# A nanobody interface with a bacterial anti-sigma factor antagonist

The target was a bacterial anti-sigma factor antagonist.

Target sequence: MAELNIKERQAGDVVILDMGGRITIGEGSVTLRTAIRRLLEEGKKRILLNLAGVGYIDSSGIGELVSSYTAIGKEGGQLKLLNLTQKLQDLLAITKLLTVFDVYESETEALNSYK

Starting nanobody, numbered sequentially rather than by an antibody scheme: EVQLVESGGGLVQPGGSLTLSCAASGFTIIDFILAWYRQAPGKKRELVAGIISEGWSYYMDSVKGRFTISRDNAKNSVYLQMNSLRAEDTAVYYCAAIGLEDDKLVPYWGQGTLVTVSS

The predicted pose of the binder on its target:
């Protein structure tokens, strides 16, 4: 199955990561972690993850989302999520993690939230 | 066979402490979100604490500073240290492992262990 790919966009001070494929133990999680670490090293602290193209995520992938959220927050930044699948939304709801993340279904609303 | 088995519940006085343990068998916990829930009589089950990695945990407001969740992946176990217990902490406590399996949400639940906080 296709590994995680990430395409980077910039909208003002916000970096948008258009993600496609799988966020799983191993390469998917490492790909995301590496991208986040690089952006933080570049001083980019407003990061929006577009999950519309993510067809699969396992428990490790969710752990990586939380780790990225925490790492960005420690640097004074903001990680926000766009376009969660229903299954991911259900998982975050039962675990009460949905209240931890700022989640949007509109890119425009998400971008405005960084103001 | 997949099992989560809680232990450590009991009767304790207000201000006391208990440690709850949950041992998993039939699967490994390493990729699961682990959590403790509780259900008091006449109330719905509510999340008490969750843990995603050994360094990252989260808590309901009423237990912050009093309860600590931890996991030991090598022992395939999760724990809840409960300090400064109050009467309103009386409930059946459930261990849960929550993840996605074949694109299906899979919460595994334990049978529960009763904690009674009473004078």
């Amino acid at each position: 199955m296709a590994e995680l790919n990430i395409k980077e966009r910039q909208a003002g001070d916000v970096v948008i990561l258009d993600m496609g494929g799988r966020i799983t133990i191993g390469e998917g999680s490492v790909t995301l972690r590496t991208a986040i670490r690089r952006l933080l090293e570049e001083g980019k602290k407003r990061i929006l993850l577009n999950l519309a193209g993510v067809g699969y995520i396992d428990s490790s992938g969710i752990g990586e989302l939380v780790s990225s959220y925490t790492a960005i927050g420690k640097e004074g930044g903001q990680l926000k999520l766009l376009n969660l699948t229903q299954k991911l939304q259900d998982l975050l709801a039962i675990t009460k993690l949905l209240t931890v993340f700022d989640v949007y279904e509109s890119e425009t609303e998400a971008l405005n939230s960084y103001k | 066979e997949v099992q989560l088995v809680e232990s450590g519940g009991g009767l304790v006085q207000p201000g006391g402490s208990l440690t709850l343990s949950c041992a998993a068998s039939g699967f490994t916990i390493i990729d699961f979100i682990l959590a403790w829930y509780r259900q008091a009589p006449g109330k719905k089950r509510e999340l008490v604490a969750g843990i995603i990695s050994e360094g990252w945990s989260y808590y309901m407001d009423s237990v912050k500073g009093r309860f600590t969740i931890s996991r030991d992946n090598a022992k395939n176990s999760v724990y809840l240290q409960m300090n400064s217990l109050r009467a309103e902490d009386t409930a059946v406590y459930y261990c849960a492992a929550i993840g996605l399996e074949d694109d299906k949400l899979v919460p595994y639940w334990g049978q529960g262990t009763l904690v009674t906080v009473s004078s």

Every structure and outcome here came from computational prediction, and none from an assay.

## CDR2 and CDR3 along target residues 87 to 97

The first trial, p.Tyr58Arg, replaced a CDR2 tyrosine that lay against target Thr95 and Leu97 and hydrogen-bonded to the Thr95 backbone. Against the starting design, which served as the initial reference, it lost heavily on predicted binding. The variant could not be placed reliably on the target. A flexible, charged side chain was probably a poor substitute for a ring on this largely nonpolar patch.

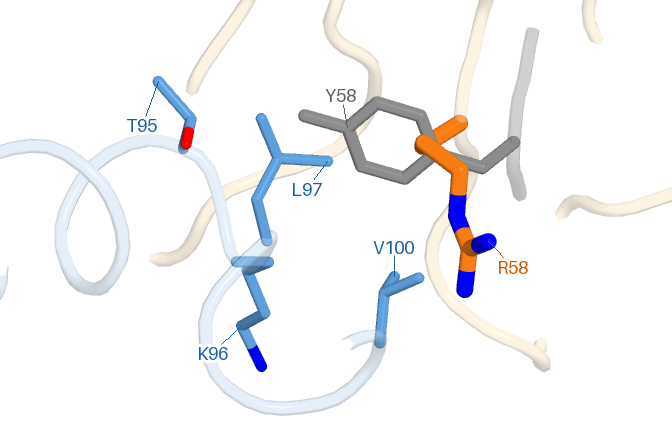
Substitution p.Tyr58Arg, with the old side chain in gray, the new one in orange, and target Thr95, Lys96, Leu97 and Val100 in blue. Only one of the repeated predictions is pictured each time, with dashes for its possible hydrogen bonds; the text follows the consensus of the predictions, so the two can differ.

In p.Tyr58Pro + p.Pro107Lys, the same tyrosine changed along with a CDR3 proline that rested on target Ile94. Relative to the reference, the pair made the modelled interaction far weaker. No dependable binding geometry emerged. Both substitutions removed side chains that met nonpolar target surface, so either could have been responsible.

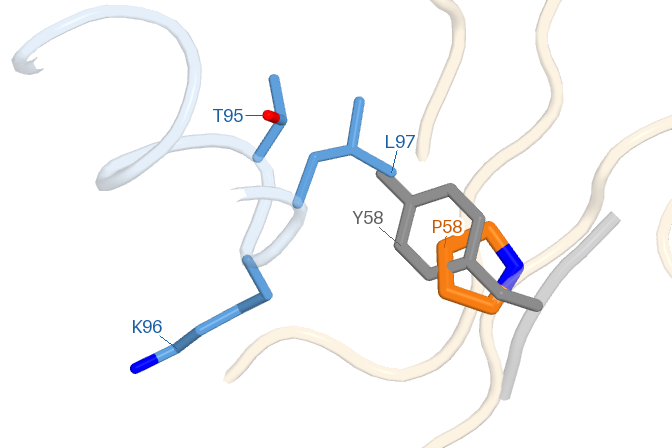
Substitution p.Tyr58Pro near target Thr95, Lys96 and Leu97, with the variant superposed on the earlier pose.

Trial 3, p.Asp103Tyr + p.Leu105Phe, altered CDR3. Binder Asp103 had leaned on target Lys87 and shared a backbone hydrogen bond with it, while binder Leu105 covered target Asp90 and Leu91. The variant was predicted to bind much less tightly than the reference. Its placement was uncertain. The two aromatic rings may have crowded the target helix, but their effects were not separated.

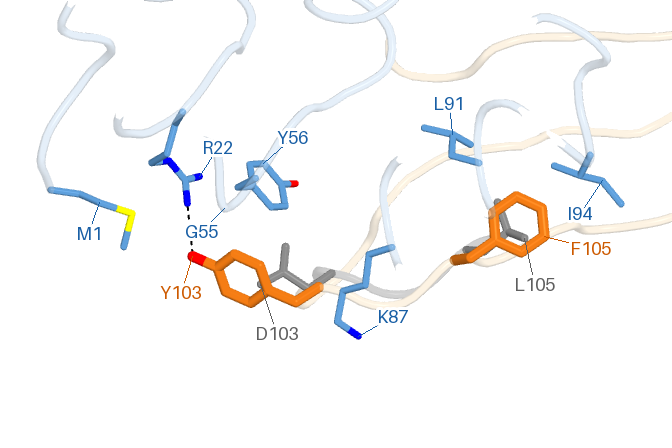
Substitutions p.Asp103Tyr + p.Leu105Phe, with target residues including Tyr56, Lys87, Leu91 and Ile94.

## CDR1 beside target Ser59

Substitution p.Asp31Gly removed the side chain of a CDR1 aspartate that had a hydrogen bond to target Ser60 and a backbone hydrogen bond with target Ser59. It roughly tied with the reference on computed binding and was not kept. Glycine bonded to Ser59 main chain to main chain, while binder Ile52 lost contact with target Val66. The carboxylate apparently offered little net benefit.

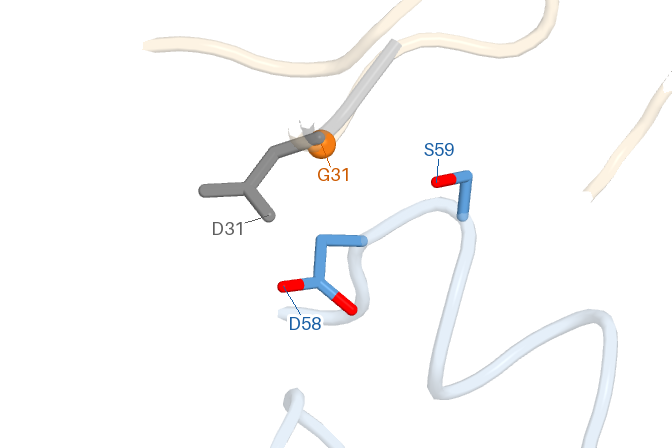
Substitution p.Asp31Gly beside target Asp58 and Ser59, with the old binder superposed on the new pose.

Substitution p.Asp31Thr replaced the same aspartate, the partner of target Ser59 and Ser60. It strengthened the predicted interaction, and the variant became the reference. Thr31 made the same main-chain bond as glycine but also rested against target Asp58. Binder Ile30 gained contact with target Ile25, and binder Ile52 again left target Val66. Since glycine had removed the charge without benefit, the added packing seemed the likelier source of the gain.

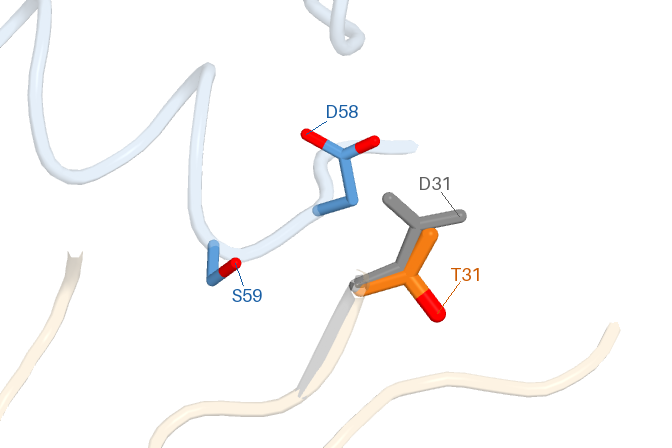
Substitution p.Asp31Thr beside target Asp58 and Ser59, with the old binder superposed on the new pose.

## The CDR3 rim and the patch around target Thr95

Trial 6, p.Glu101Asp, shortened a CDR3 side chain that had no lasting contact with the target. The variant was expected to bind about as tightly as the reference and was set aside. Asp101 only grazed target Tyr56, and binder Ile30 lost its contact with target Ile25. Exchanging one acid for another at the rim probably mattered little.

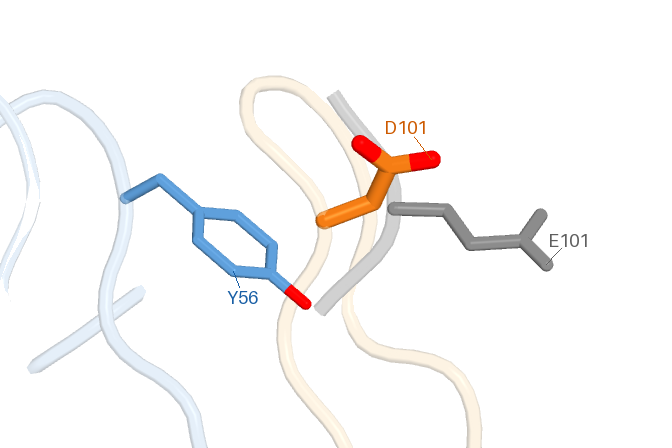
Substitution p.Glu101Asp near target Tyr56.

With p.Tyr58Trp, a larger ring replaced the CDR2 tyrosine lying on target Thr95 and Leu97. Predicted binding was about level with the reference, which stayed in place. Tryptophan preserved both contacts and the hydrogen bond to the Thr95 backbone, although binder Ile33 parted from target Ile62. In this background, another aromatic hydrogen-bond donor appeared able to do the same job.

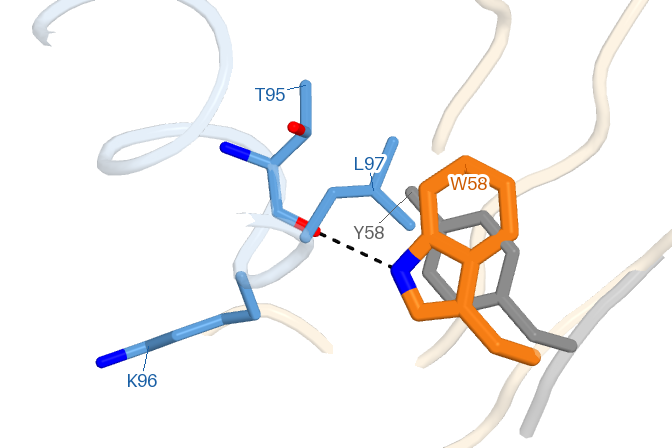
Substitution p.Tyr58Trp with target Thr95, Lys96 and Leu97.

Substitution p.Tyr58Ile put a branched aliphatic side chain in place of that ring beside target Thr95 and Leu97. It left the computed interaction far weaker than that of the reference. No contacts could be assigned with confidence. Isoleucine lacks both the reach and the donor group of tyrosine, which suggested that hydrophobicity alone was insufficient.

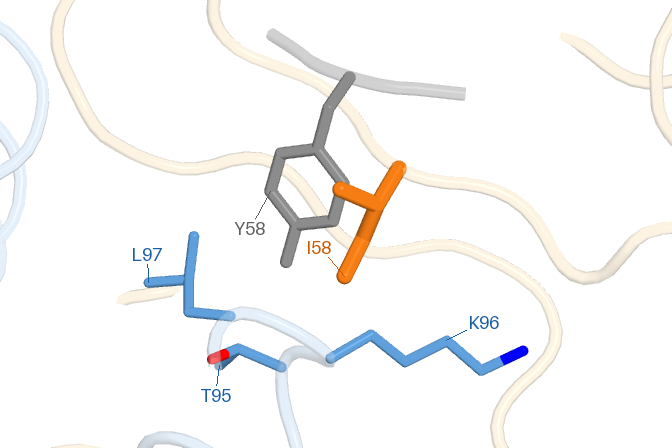
Substitution p.Tyr58Ile with target Thr95, Lys96 and Leu97.

Trial 9 introduced p.Ser53Asp + p.Ile98Leu. Ser53 in CDR2 had no regular partner, whereas Ile98 in CDR3 sat against target Ile94 and Thr95. The variant was predicted to bind more tightly and became the reference, carrying both substitutions forward. Asp53 brushed target Ser60 and Gly63, Leu98 kept the contacts of isoleucine, and binder Leu105 gained one with target Ile94. Leucine may have fitted the helix surface better, but neither substitution was tested alone.

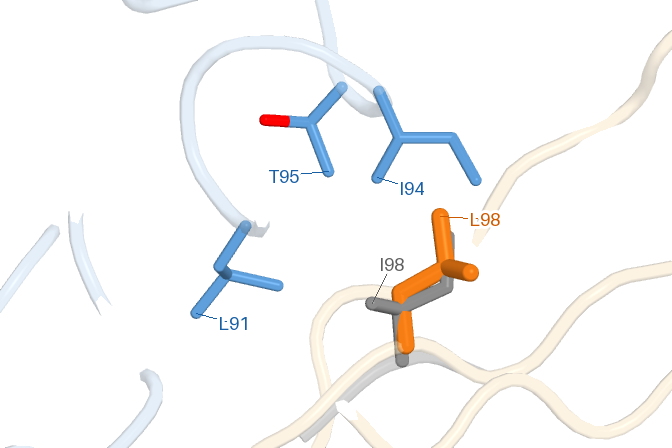
Substitution p.Ile98Leu with target Leu91, Ile94 and Thr95.

Next, p.Leu98Asn exchanged the leucine on target Ile94 and Thr95 for a polar residue of similar size. Against the reference, it lost by a wide margin in modelled binding. The complex had no trustworthy arrangement. A plausible cause was the cost of burying an amide against nonpolar groups that could not satisfy its hydrogen bonds.

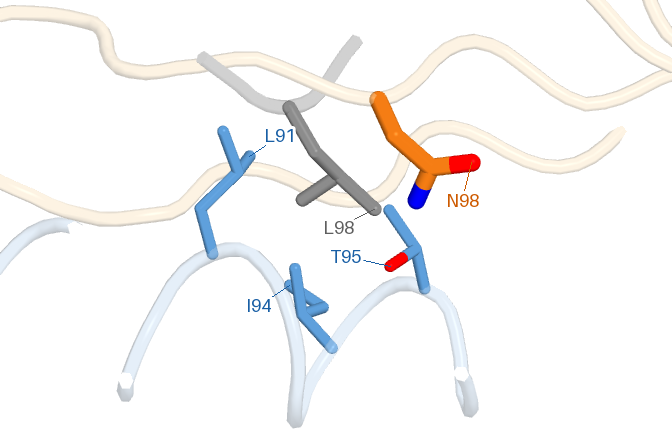
Substitution p.Leu98Asn with target Leu91, Ile94 and Thr95.

Substitution p.Asp102Trp enlarged a CDR3 residue that had no persistent target contact. It weakened the predicted interaction relative to the reference and was dropped. Trp102 found no stable partner either. Binder Thr31 and Phe32 gained backbone hydrogen bonds with target Ser59, while binder Leu105 came away from target Asp90. These mixed changes did not clearly explain the loss.

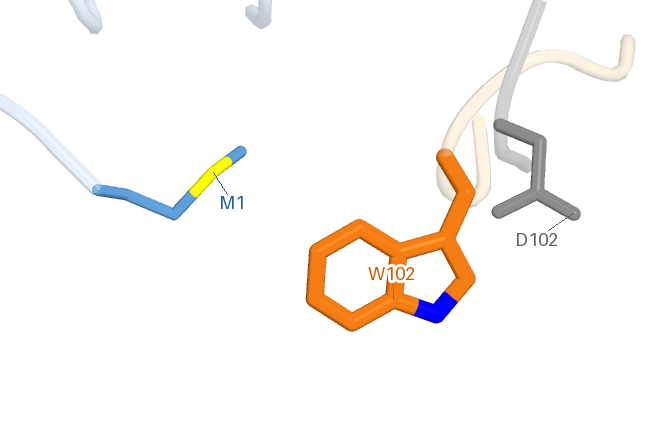
Substitution p.Asp102Trp with target Met1.

Trial 12, p.Tyr58Glu, placed an acid where the CDR2 tyrosine met target Thr95 and Leu97. This variant was expected to bind far less tightly than the reference. Its position on the target remained unresolved. Glutamate offers neither a ring nor a side-chain donor for a backbone carbonyl, so it probably filled neither role of tyrosine.

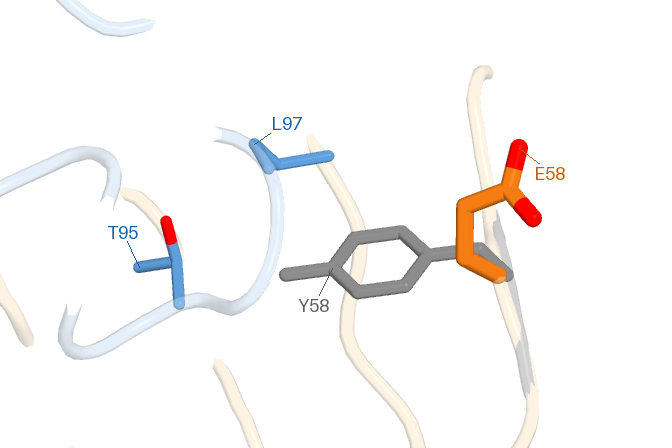
Substitution p.Tyr58Glu near target Thr95 and Leu97, with the variant superposed on the earlier pose.

In p.Lys104His, the residue replaced was a CDR3 lysine in marginal contact with target Lys87. The result was a near tie in predicted binding, and the reference was retained. His104 made no consistent contact, suggesting that neither side chain contributed much to recognition.

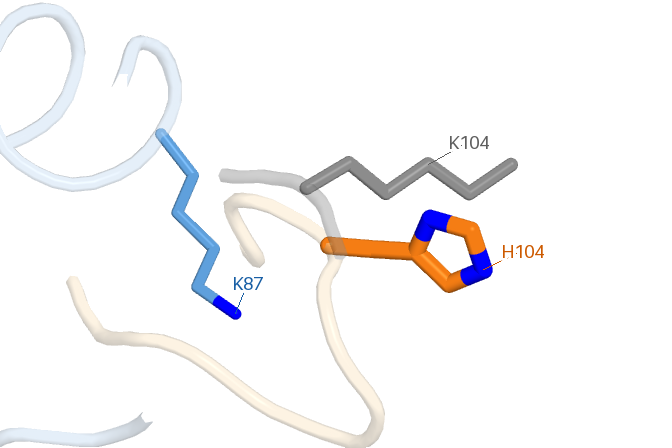
Substitution p.Lys104His near target Lys87.

The pair p.Asp53Glu + p.Leu98Thr changed the CDR2 aspartate that skimmed target Ser60 and Gly63 and the CDR3 leucine on target Ile94 and Thr95. Relative to the reference, it made the computed interaction much weaker. Glu53 kept the same faint contacts, while Thr98 met target Leu91 and Thr95 but no longer Ile94. Binder Leu100 gave up target Leu91 and gained a backbone hydrogen bond with target Tyr56. Binder Ile52 and Asp103 added contacts with target Ser59 and Lys87, respectively. Poorer nonpolar coverage of the helix may have outweighed these additions, although an effect of Glu53 could not be excluded.

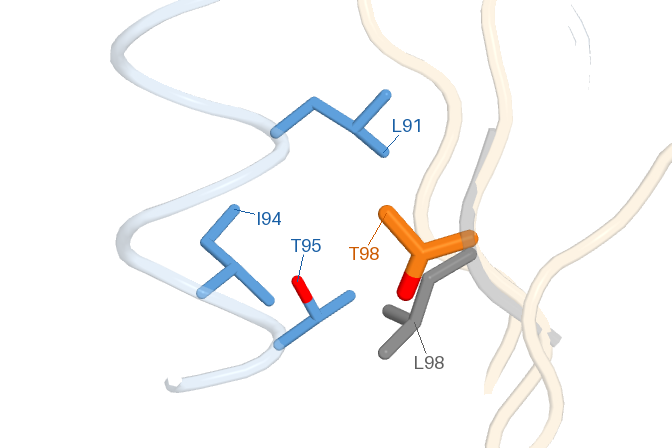
Substitution p.Leu98Thr with target Leu91, Ile94 and Thr95.

Trial 15 repeated p.Tyr58Trp at the contact with target Thr95 and Leu97, now in a binder carrying Asp53 and Leu98. The variant was predicted to bind much less tightly than the reference. Trp58 again reproduced the contacts of tyrosine, but others shifted. Binder Thr31 lost target Asp58, binder Ile52 moved from target Leu97 to Gly63, and the salt bridge from binder Asp103 to target Lys87 gave way to simple packing. The larger ring, tolerated earlier, perhaps fitted this background only at the expense of contacts elsewhere.

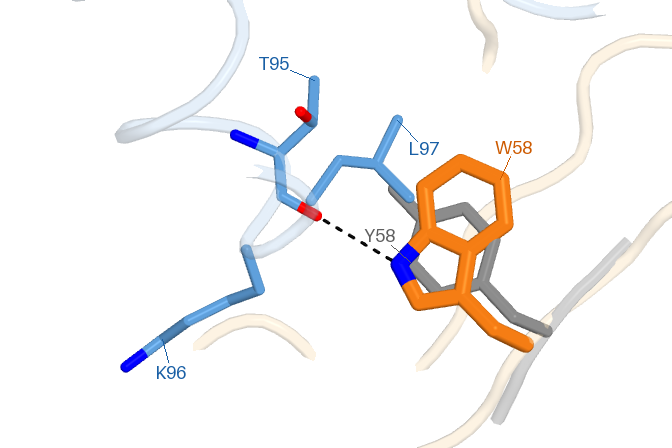
Substitution p.Tyr58Trp beside target Thr95, Lys96 and Leu97.

## Lighter contacts across the three loops

Substitution p.Ile30Gln changed a CDR1 residue that shared a backbone hydrogen bond with target Ser59. It made the modelled interaction neither clearly stronger nor weaker, and was not carried forward. Gln30 kept that bond and lay against target Ile25. Isoleucine had reached the same residue in some models, so the two side chains were probably near equivalents here.

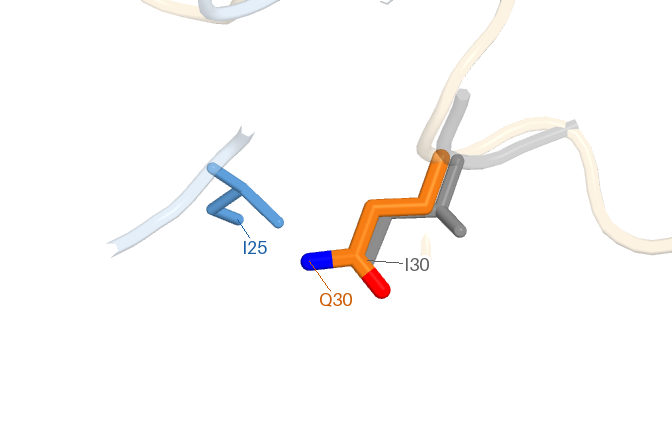
Substitution p.Ile30Gln near target Ile25.

Substitution p.Gly55Gln added a side chain at a CDR2 position with no sustained target contact. The variant was computed to bind more tightly than the reference and took its place. Gln55 only just reached target Ser67, and binder Phe32 gained a backbone hydrogen bond with target Ser59. That bond had also appeared in the unfavorable Trp102 variant, so the contacts gave no firm explanation. A small adjustment of the loop was one possibility.

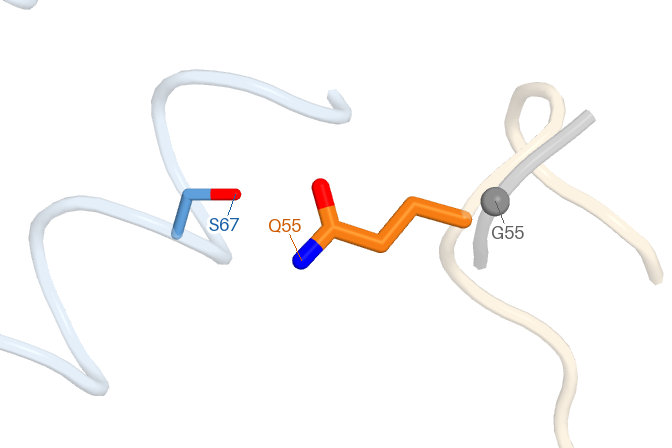
Substitution p.Gly55Gln near target Ser67.

Substitution p.Gly99Phe added a side chain at a CDR3 position in glancing contact with target Leu91. Against the reference, it fell far behind on predicted binding. No reliable complex was obtained. The ring may have lacked room between the loop and the helix, or the loop may have needed the backbone freedom of glycine.

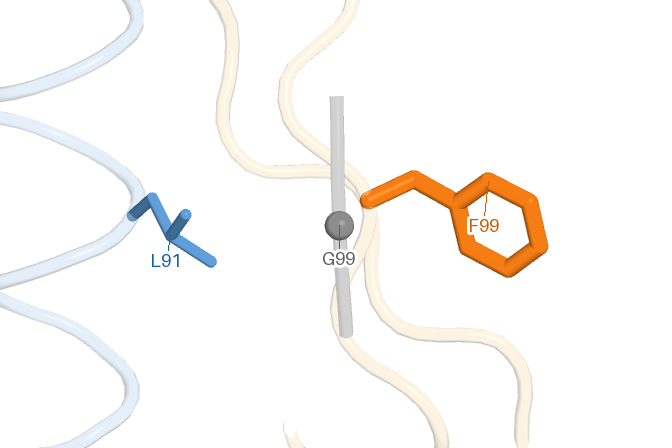
Substitution p.Gly99Phe near target Leu91, with the variant superposed on the earlier pose.

## The interface as a whole

The best design overall carried p.Asp31Thr + p.Ser53Asp + p.Gly55Gln + p.Ile98Leu. Its interface was modelled with confidence, and its predicted binding was far better than that of the starting nanobody.

Final sequence: EVQLVESGGGLVQPGGSLTLSCAASGFTIITFILAWYRQAPGKKRELVAGIIDEQWSYYMDSVKGRFTISRDNAKNSVYLQMNSLRAEDTAVYYCAALGLEDDKLVPYWGQGTLVTVSS

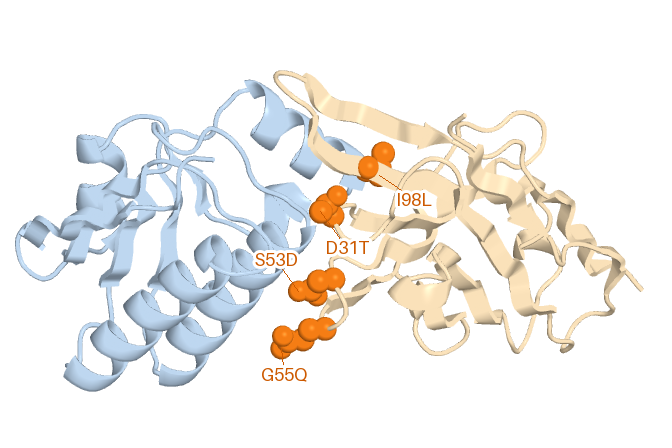
The final complex, with the target in pale blue, the binder in pale orange, and side chains that differ from the start as orange spheres.

The predictions favored a binder that covered target Leu91, Ile94, Thr95 and Leu97 with well-fitted, largely nonpolar side chains. At binder position 58, tyrosine was the most dependable choice, combining a ring with a hydrogen bond to the target backbone. Position 98 favored an aliphatic residue, with leucine preferred when paired with Asp53. Binder Leu100 and Leu105 extended this cover, while binder Tyr37 bonded to the backbone of target Ile94 and binder Asp103 formed a salt bridge with target Lys87.

On the target helix running from Ser59 to Thr70, binder Ile33, Ile52 and Trp56 supplied packing, though none was varied, and CDR1 held Ser59 through backbone hydrogen bonds. Here the predictions favored threonine at binder position 31 and glutamine at 55. The substitutions tried at binder positions 30, 101 and 104 made little difference.

The predictions argued against charged or aliphatic residues at binder position 58, and against tryptophan there once Asp53 and Leu98 were present. They also disfavored a polar residue at 98 and bulky aromatics at 99, at 102, or at 103 and 105 together.